# Interface changes in an antibody Fv against a CSD domain-containing protein

The target is a CSD domain-containing protein, with the sequence: MASGTVKWFNAEKGFGFIEQDGGGPDVFVHYSEIKGAGYRELHEGEHVTFDIGQGPKGPQAQNITRG

The starting Fv, its heavy (HC) and light (LC) chains each numbered sequentially, is: VH: EVQLVESGGGLVQPGGSLRLSCAASGFTFSDFNMNWVRQAPGKGLEWVGEILSKSYGYTTHYAESVKGRFTISRDDSKNSLYLQMNSLKTEDTAVYYCARLNIGPTKDGDDDDNKNPWGQGTTVTVSS VL: DIVMTQTPLSLSVTPGQPASISCKSSQSLEIDYGYNLLNWVLQKPGQSPQRLIYEASNRDSGVPDRFSGSGSGTDFTLKISRVEAEDVGVYYCMQFEEGRTFGQGTKLEIK

Co-folded model of the target and the binder:
Amino acid sequence: MASGTVKWFNAEKGFGFIEQDGGGPDVFVHYSEIKGAGYRELHEGEHVTFDIGQGPKGPQAQNITRG
Amino acid sequence: EVQLVESGGGLVQPGGSLRLSCAASGFTFSDFNMNWVRQAPGKGLEWVGEILSKSYGYTTHYAESVKGRFTISRDDSKNSLYLQMNSLKTEDTAVYYCARLNIGPTKDGDDDDNKNPWGQGTTVTVSS
Amino acid sequence: DIVMTQTPLSLSVTPGQPASISCKSSQSLEIDYGYNLLNWVLQKPGQSPQRLIYEASNRDSGVPDRFSGSGSGTDFTLKISRVEAEDVGVYYCMQFEEGRTFGQGTKLEIK
């Protein structure tokens, strides 16, 4: 379980990046990994918790929860 | 029930202007990005442009074919989407639809917010 | 602008037989993380267009499993394993890498 702040999210394409708490590389987020009863979208500055998966292009966020 | 209803279509001469409206009901309009799509007679669908929700600052984007001539706006207090069309050309002749065009499901489960409703369309004819 | 090219533009299919629709884009629609920014939409007669397949291969809720999407980059395919009467309509691919662009549409009819 990791946490971070949404750096940016492109609502038209459904993806963006999270800046990890405590440093480390930015983590890719796809809208399909956003969990909960809300909309599958994120906004710059939102705080999120997530699992880090390993993709071929670097770390990727999974099971993203707002708050 | 989710509804989108377009109005304001008609016959106009080349170089003229026309303003289309779309009335939305049955969902929280301010939460959604909204789109205009058109279909010329005997042709397929053509995206005209979009206006993003309030949370994305109402940013607009346009197809190249209409950029500089068409303006999309919205009034969330009236649940309304607008298309201002200026410098109209004969190739703008089409049925114009307002629509949601979410790229994928936006909520868990079977929710109306996951669907992409379209209106019935309003016809614009540009001819001399 | 990204050009989307569908083939064929028209299909006439005997019920129970397969159908296949090709969609080619002038630019790659694959982003660095393996997602393809391409949807399939169906407009049935007298109805609004509805999303069928999102991001190349994901069936939308309520879409029968006889529909499948595949492909990546510039080449995409929609397949129907067994065409049924309810499948008639016009199928569009739509890119969303840069604005939105529909293909020309493929009209599916029952023979």
């Amino acid at each position: 379980m990791a946490s971070g702040t949404v750096k940016w999210f492109n609502a038209e394409k459904g993806f963006g990046f999270i800046e990890q708490d405590g440093g480390g590389p930015d983590v890719f987020v796809h809208y399909s990994e956003i969990k909960g009863a809300g909309y599958r979208e994120l906004h710059e500055g939102e705080h999120v918790t997530f699992d880090i998966g390993q993709g071929p292009k670097g770390p990727q966020a999974q099971n993203i929860t707002r708050g | 029930e989710v509804q989108l209803v377009e109005s304001g279509g008609g016959l106009v001469q080349p170089g003229g202007s026309l303003r289309l409206s779309c009335a939305a009901s049955g969902f929280t309009f301010s939460d959604f990005n909204m789109n205009w799509v058109r279909q010329a007679p005997g042709k397929g669908l053509e995206w005209v442009g979009e206006i993003l929700s309030k949370s994305y600052g109402y940013t607009t984007h346009y197809a190249e074919s209409v950029k500089g001539r068409f303006t999309i706006s919205r009034d969330d207090s009236k649940n309304s989407l607008y298309l201002q069309m200026n410098s109209l050309k004969t190739e703008d002749t089409a049925v114009y639809y307002c629509a949601r065009l979410n790229i994928g499901p936006t909520k868990d489960g079977d929710d109306d917010d996951n669907k992409n409703p379209w209106g019935q369309g309003t016809t614009v004819t540009v001819s001399s | 602008d990204i050009v989307m090219t569908q083939t064929p533009l028209s299909l006439s299919v005997t019920p129970g037989q397969p159908a296949s629709i090709s969609c080619k884009s002038s630019q790659s629609l694959e982003i660095d993380y393996g997602y393809n920014l391409l949807n399939w939409v169906l407009q049935k007669p007298g109805q609004s267009p509805q999303r069928l397949i999102y991001e190349a291969s994901n069936r939308d809720s309520g879409v029968p499993d006889r529909f499948s999407g595949s492909g990546s980059g510039t080449d995409f395919t929609l397949k129907i394993s067994r065409v049924e009467a309810e499948d008639v309509g016009v199928y569009y691919c739509m890119q969303f890498e840069e604005g939105r662009t529909f293909g020309q549409g493929t009209k599916l009819e029952i023979k």

All structures and binding effects described here are computed predictions, not measurements.

## The heavy-chain loops and the light-chain contacts

The first design makes the changes HC F32Y and HC Y56Q in the starting Fv, the initial reference. HC F32 rests against target Y39 (residues without a chain label are the target's), while HC Y56 contacts A11, E41 and H43 and hydrogen-bonds to the L42 backbone. Modelled in complex, the variant is seemingly no different as a binder. HC Y32 still meets Y39, and HC Q56 keeps A11 and E41 while hydrogen-bonding to H43, so the replacements probably do similar work.

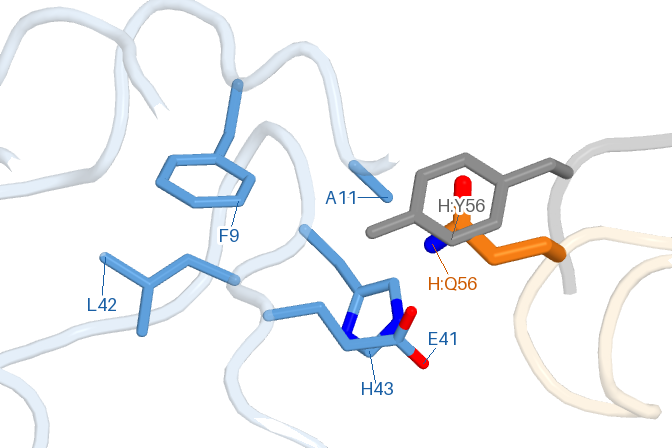
HC Y56Q near A11, E41, L42 and H43, with the old side chain gray, the new one orange and target residues blue. These views use one predicted model apiece and draw its polar contacts as dashes; the text counts only contacts that most of the models share.

HC T106S and HC D113L alter a threonine whose backbone bonds to that of R40 and an aspartate that hydrogen-bonds to Y39. In prediction, the pair seems binding-neutral and is not kept. The serine hydrogen-bonds to R40, whereas the leucine only grazes G38 and R40. New bonds from HC K107 to E33 and N63 may offset the loss at Y39.

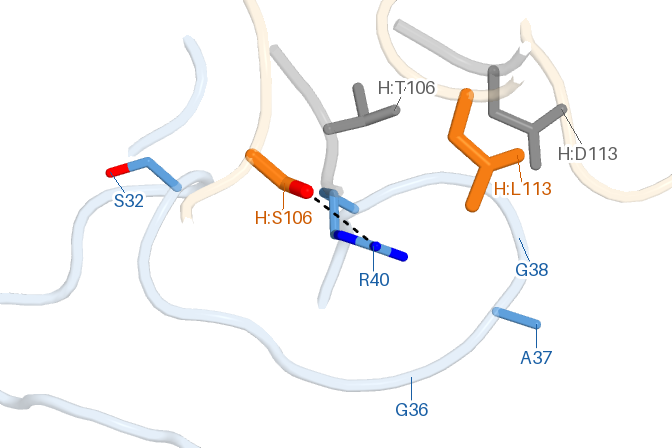
HC T106S and HC D113L near G38 and R40, with the old binder laid onto the new pose.

HC T106G changes the same R40 partner, and HC K107T replaces a lysine lying against G38 and Y39. The computed interface is likely equal to that of the reference, which stands. Both new residues skim R40, and the threonine also I34, suggesting that the original contacts contribute little here.

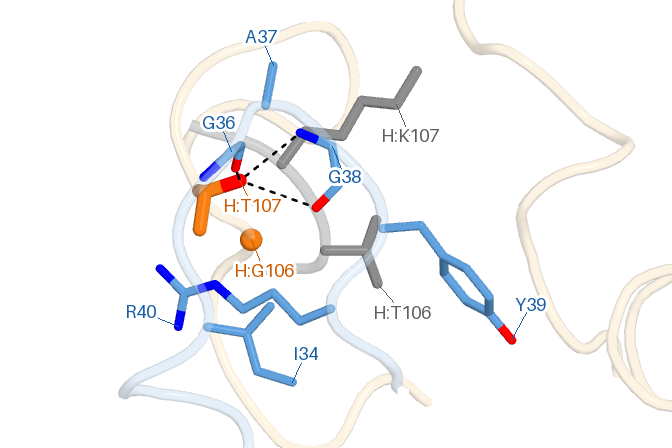
HC T106G and HC K107T near I34, G38, Y39 and R40.

HC G104K enlarges a glycine that brushes Y31, and LC E55D shortens a glutamate hydrogen-bonded to H30 and Y31. The mutant is expected to bind about as avidly as the reference and is set aside. The lysine reaches Y31 and bonds to the R40 backbone, while the aspartate holds only Y31. Gains and losses plausibly cancel.

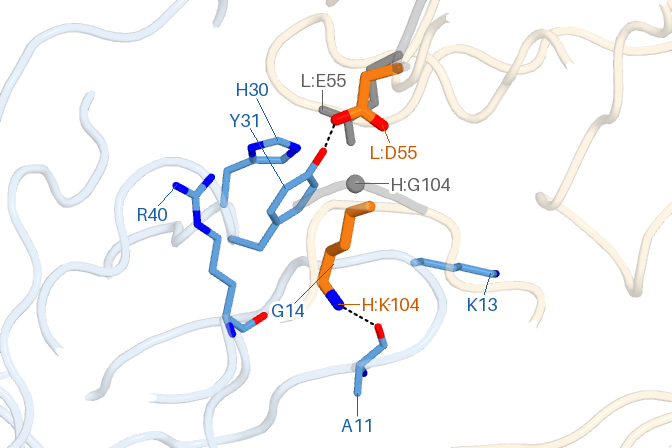
HC G104K and LC E55D near H30, Y31 and R40.

HC Y56T alone removes the ring that meets A11, E41, L42 and H43. Predicted binding is steady, and the reference stays. The threonine scarcely reaches A11, so the tyrosine, despite its broad contact, appears dispensable in the starting Fv.

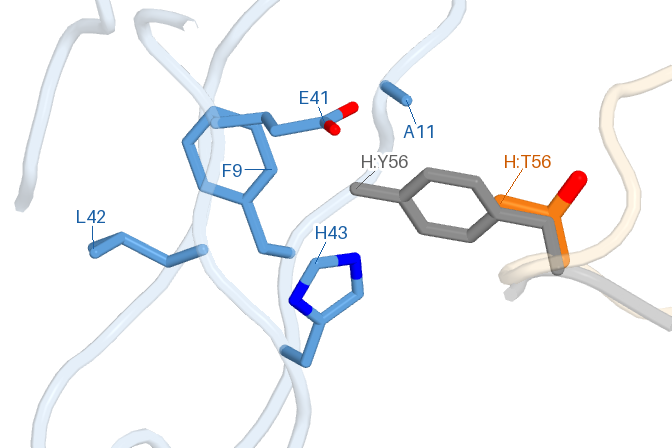
HC Y56T near A11, E41, L42 and H43.

LC Y33D replaces a ring set against F17, F28 and K57, and LC E55R reverses the charge facing H30 and Y31. The resulting binder is predicted to grip far less firmly than the reference and is dropped. It cannot be placed reliably on the target, so its contacts are unknown. Lost aromatic packing, lost hydrogen bonds or both could be responsible.

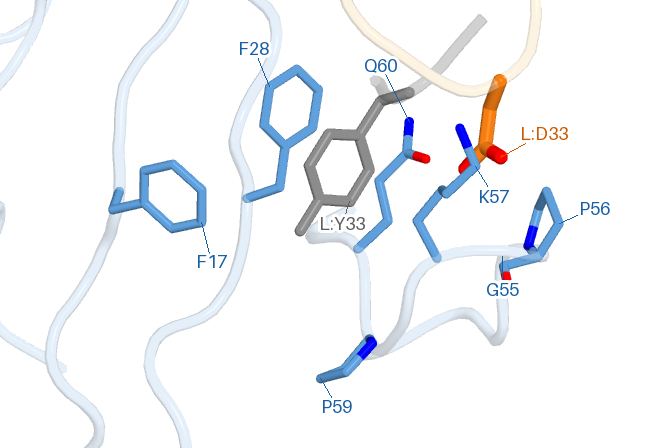
LC Y33D near F17, F28 and K57, with the variant laid onto the earlier design's pose.

## CDR-H3 and its neighbours

HC N33P changes a residue in marginal contact with A11, and HC D110N one with no lasting target contact. The modelled variant is seemingly a stronger binder and becomes the reference. The proline lies against Y39, and HC N110 hydrogen-bonds to the G36 backbone and, through its own backbone, to R40. HC K107 also gains a backbone bond to S32 and a salt bridge to E33. CDR-H3 appears to settle more closely, though neither change can be credited alone.

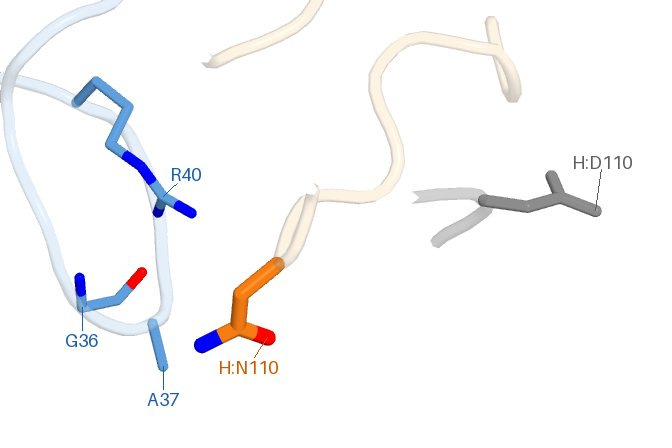
HC D110N near G36, A37 and R40, with the old binder laid onto the new pose.

HC I103W enlarges a side chain touching K13 and Y31, and HC P105G removes a proline at the fringe of Y31 and S32. The pair seems to hurt predicted binding and is discarded. The tryptophan spreads across F9, A11 through G14, Y31 and Y39, and the glycine stays peripheral, but HC N110 loses its bond to G36. Added bulk or flexibility may unsettle the loop despite the wider contact.

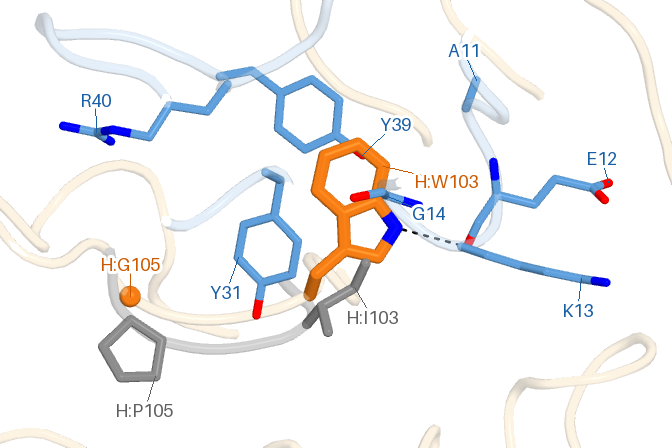
HC I103W and HC P105G near E12, K13, Y31 and Y39.

HC T106G now returns alone, at a threonine that in this reference leans on S32 and R40. The computed interface is likely better, and the design becomes the reference. The glycine hardly meets either residue and HC S55 loses a bond to E41, so contacts do not explain the gain. Backbone freedom may suit the resettled loop; the earlier neutral result came in another background and alongside HC K107T.

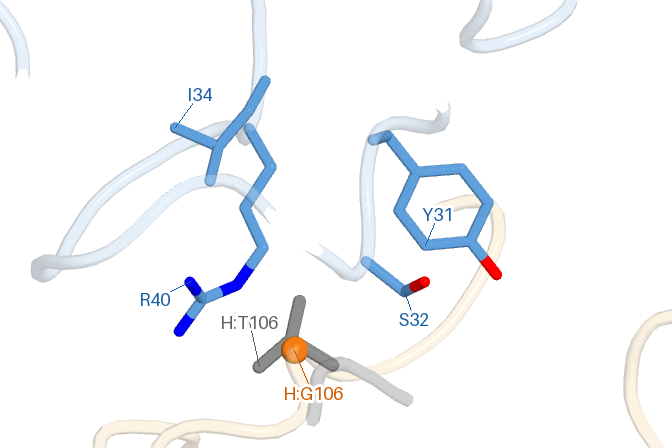
HC T106G near Y31, S32, I34 and R40.

HC D111E lengthens an aspartate salt-bridged to R40, and LC F96W enlarges a ring against K13. This mutant is expected to bind far less avidly, so the reference holds. The glutamate loses steady contact, and HC D108 also gives up its bridge to R40. The tryptophan still meets K13, but the LC E97 backbone no longer bonds to it. Both sites may be sensitive to size, even when the chemistry is conserved.

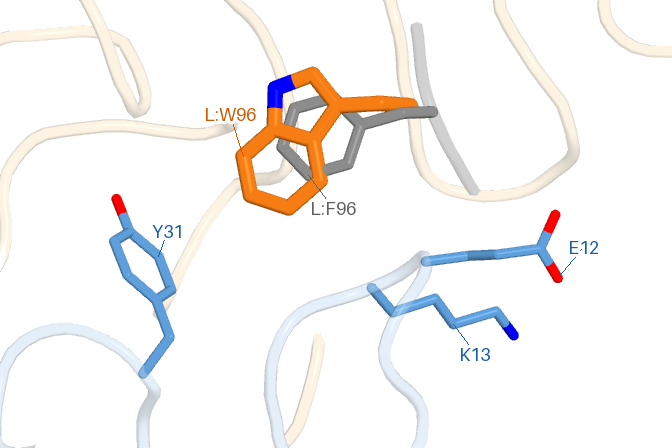
LC F96W near E12, K13 and Y31.

HC S55G removes a hydroxyl from a residue that touches and hydrogen-bonds to H43. Computed binding holds steady, and the serine is retained. The glycine makes only glancing contact with H43, which suggests that the bond is worth little.

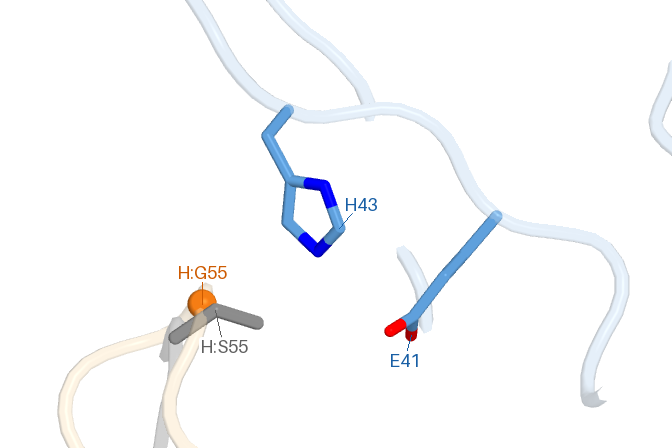
HC S55G near E41 and H43.

HC P105K replaces a proline that skirts Y31, S32 and R40, and HC N114D an asparagine without a stable target partner. They yield a binder predicted to grip more firmly, which becomes the reference. The lysine remains peripheral, while HC D114 forms a salt bridge with R40 and HC D113 settles against G38. The added charge pair is the likeliest cause, although the changes are not tested separately.

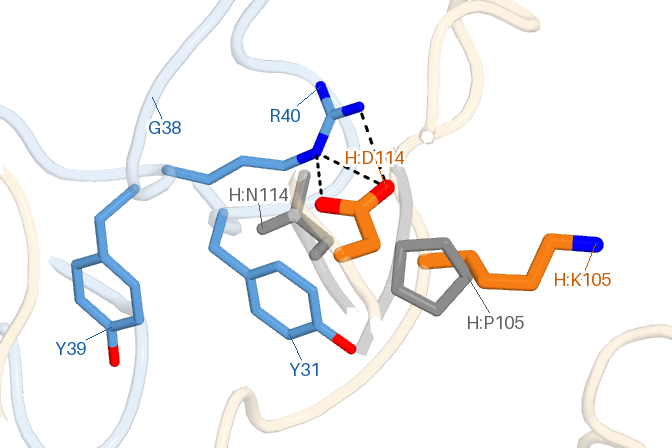
HC P105K and HC N114D near Y31, G38, Y39 and R40.

HC D31E extends a residue at the edge of G38, Y39 and E41, and HC D114G removes the aspartate bridging R40. In the modelled complex the variant is seemingly a weaker binder, and it is not adopted. The glutamate stays marginal and the glycine has no steady contact. HC D113 turns to R40 but abandons G38, consistent with HC D114 allowing both sites to be held at once.

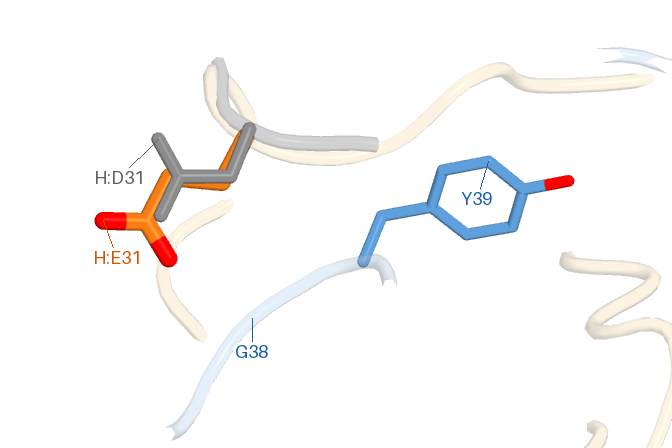
HC D31E near G38 and Y39.

## The aromatic surface and the rim of the site

HC D113Y replaces the aspartate bonded to the G38 backbone, and LC E55K the glutamate bonded to H30 and Y31. The pair seems to hurt modelled binding severely and is rejected. The tyrosine lies on A37 and G38 without the hydrogen bond, while the lysine touches H30 and bonds to S32 instead. As with LC E55R, a positive charge here is suspect, but each time a second change accompanies it.

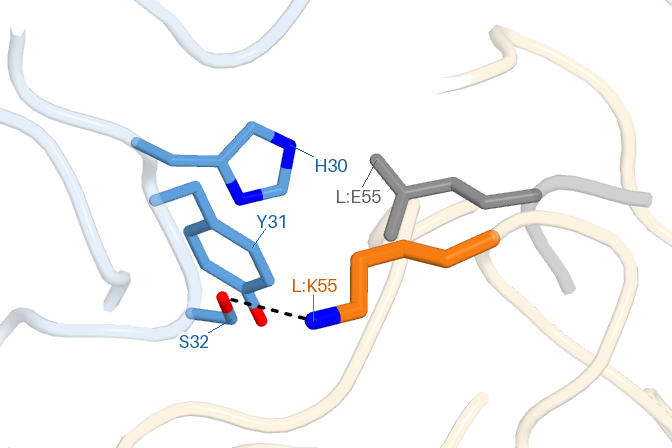
LC E55K near H30, Y31 and S32.

HC S55D puts a charge on a residue adjoining H43, and LC Y54F trims a framework tyrosine that just reaches Y31. The predicted interface is likely far worse than that of the reference, which remains. The aspartate keeps H43 but sits close to E41, the phenylalanine stays marginal, and LC Y33 slips off F17. Since glycine is tolerated at HC 55, repulsion from E41 is a more plausible cause than loss of the serine.

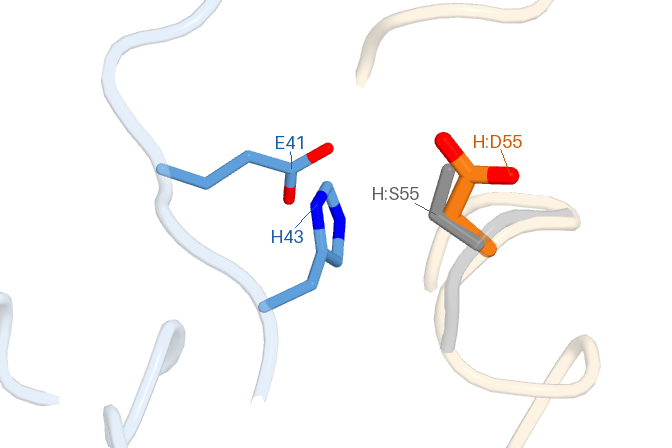
HC S55D near E41 and H43.

HC G104W changes a glycine whose backbone bonds to Y31, and LC Y33E the ring resting on F17 and F28. The mutant is expected to bind far less avidly and is not carried forward. The tryptophan contacts R40 in place of Y31, and the glutamate retains only F28. A carboxylate probably suits this aromatic patch poorly, although the lost Y31 bond may also count.

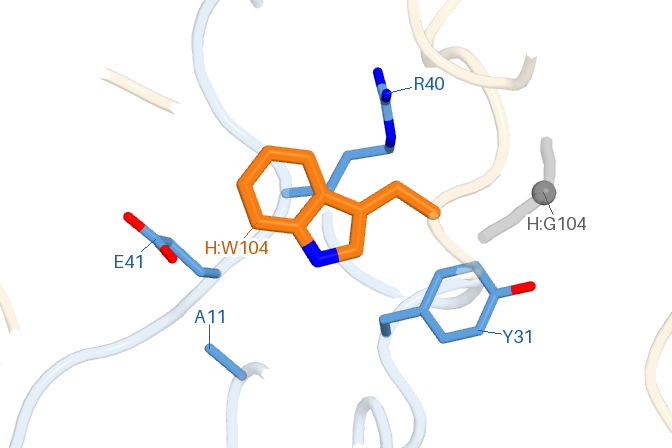
HC G104W near A11, Y31, R40 and E41.

HC G104D and HC G106P replace the glycine bonded to Y31 and the one grazing S32 and R40. Predicted binding is greatly worsened, and the reference is unchanged. The aspartate meets Y39 and forms a salt bridge with R40, which the proline also touches, but HC F32, HC Y56 and HC D108 lose contact with G38, E41 and K35, respectively. Removing both glycines may force a loop shape that fits less well.

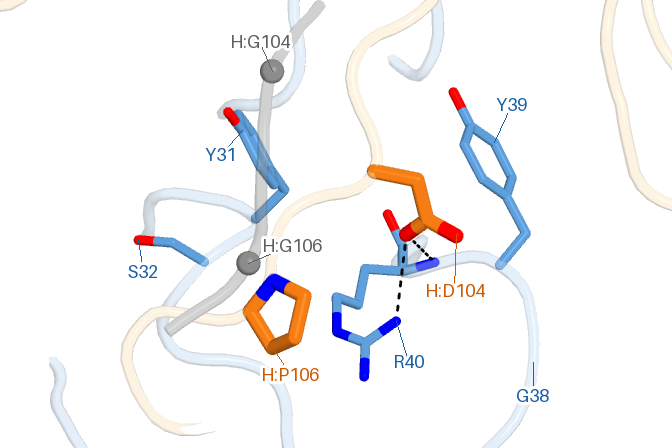
HC G104D and HC G106P near Y31, Y39 and R40, with the old binder laid onto the new pose.

## The interface as a whole

The best design carries HC N33P, HC P105K, HC T106G, HC D110N and HC N114D, and is predicted to bind far better than the starting Fv, in a confidently modelled pose. Its sequence is: VH: EVQLVESGGGLVQPGGSLRLSCAASGFTFSDFPMNWVRQAPGKGLEWVGEILSKSYGYTTHYAESVKGRFTISRDDSKNSLYLQMNSLKTEDTAVYYCARLNIGKGKDGNDDDDKNPWGQGTTVTVSS VL: DIVMTQTPLSLSVTPGQPASISCKSSQSLEIDYGYNLLNWVLQKPGQSPQRLIYEASNRDSGVPDRFSGSGSGTDFTLKISRVEAEDVGVYYCMQFEEGRTFGQGTKLEIK

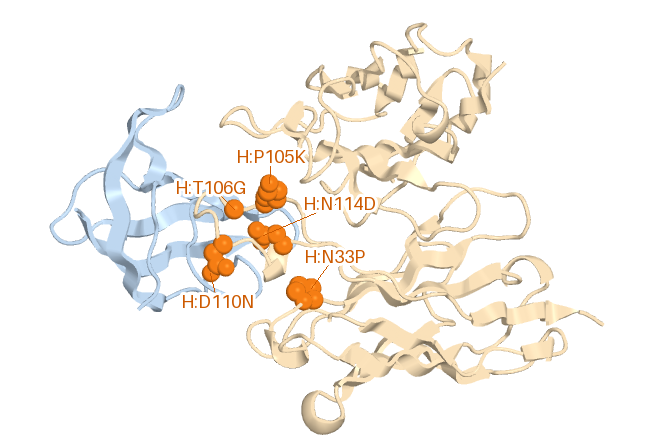
The whole final complex, with the target pale blue, the binder pale orange and side chains that differ from the start as orange spheres.

The predictions favor a CDR-H3 that follows the target from Y31 to R40, with aspartates at HC 108 and HC 114 pairing with R40, HC K107 pairing with E33, and HC N110 and HC D113 supplying hydrogen bonds. Glycine is favored at HC 106 in this loop, and perhaps at HC 104, while nonpolar HC F32 and HC P33 cover Y39. In the light chain, the favored design keeps aromatic LC Y33 on F17 and F28, LC Y35 on F28 and H30, acidic LC E55 at H30 and Y31, and LC F96 and LC E97 around K13. HC 55 and HC 56 each appear to tolerate a smaller residue.

The predictions disfavor designs with a positive charge at LC 55, an acid at LC 33 or HC 55, larger side chains at HC 103, HC 111 or LC 96, or replacement of both HC G104 and HC G106. Each of these cautions rests on paired changes, but together they suggest that added contact is of little use when it displaces interactions already in place.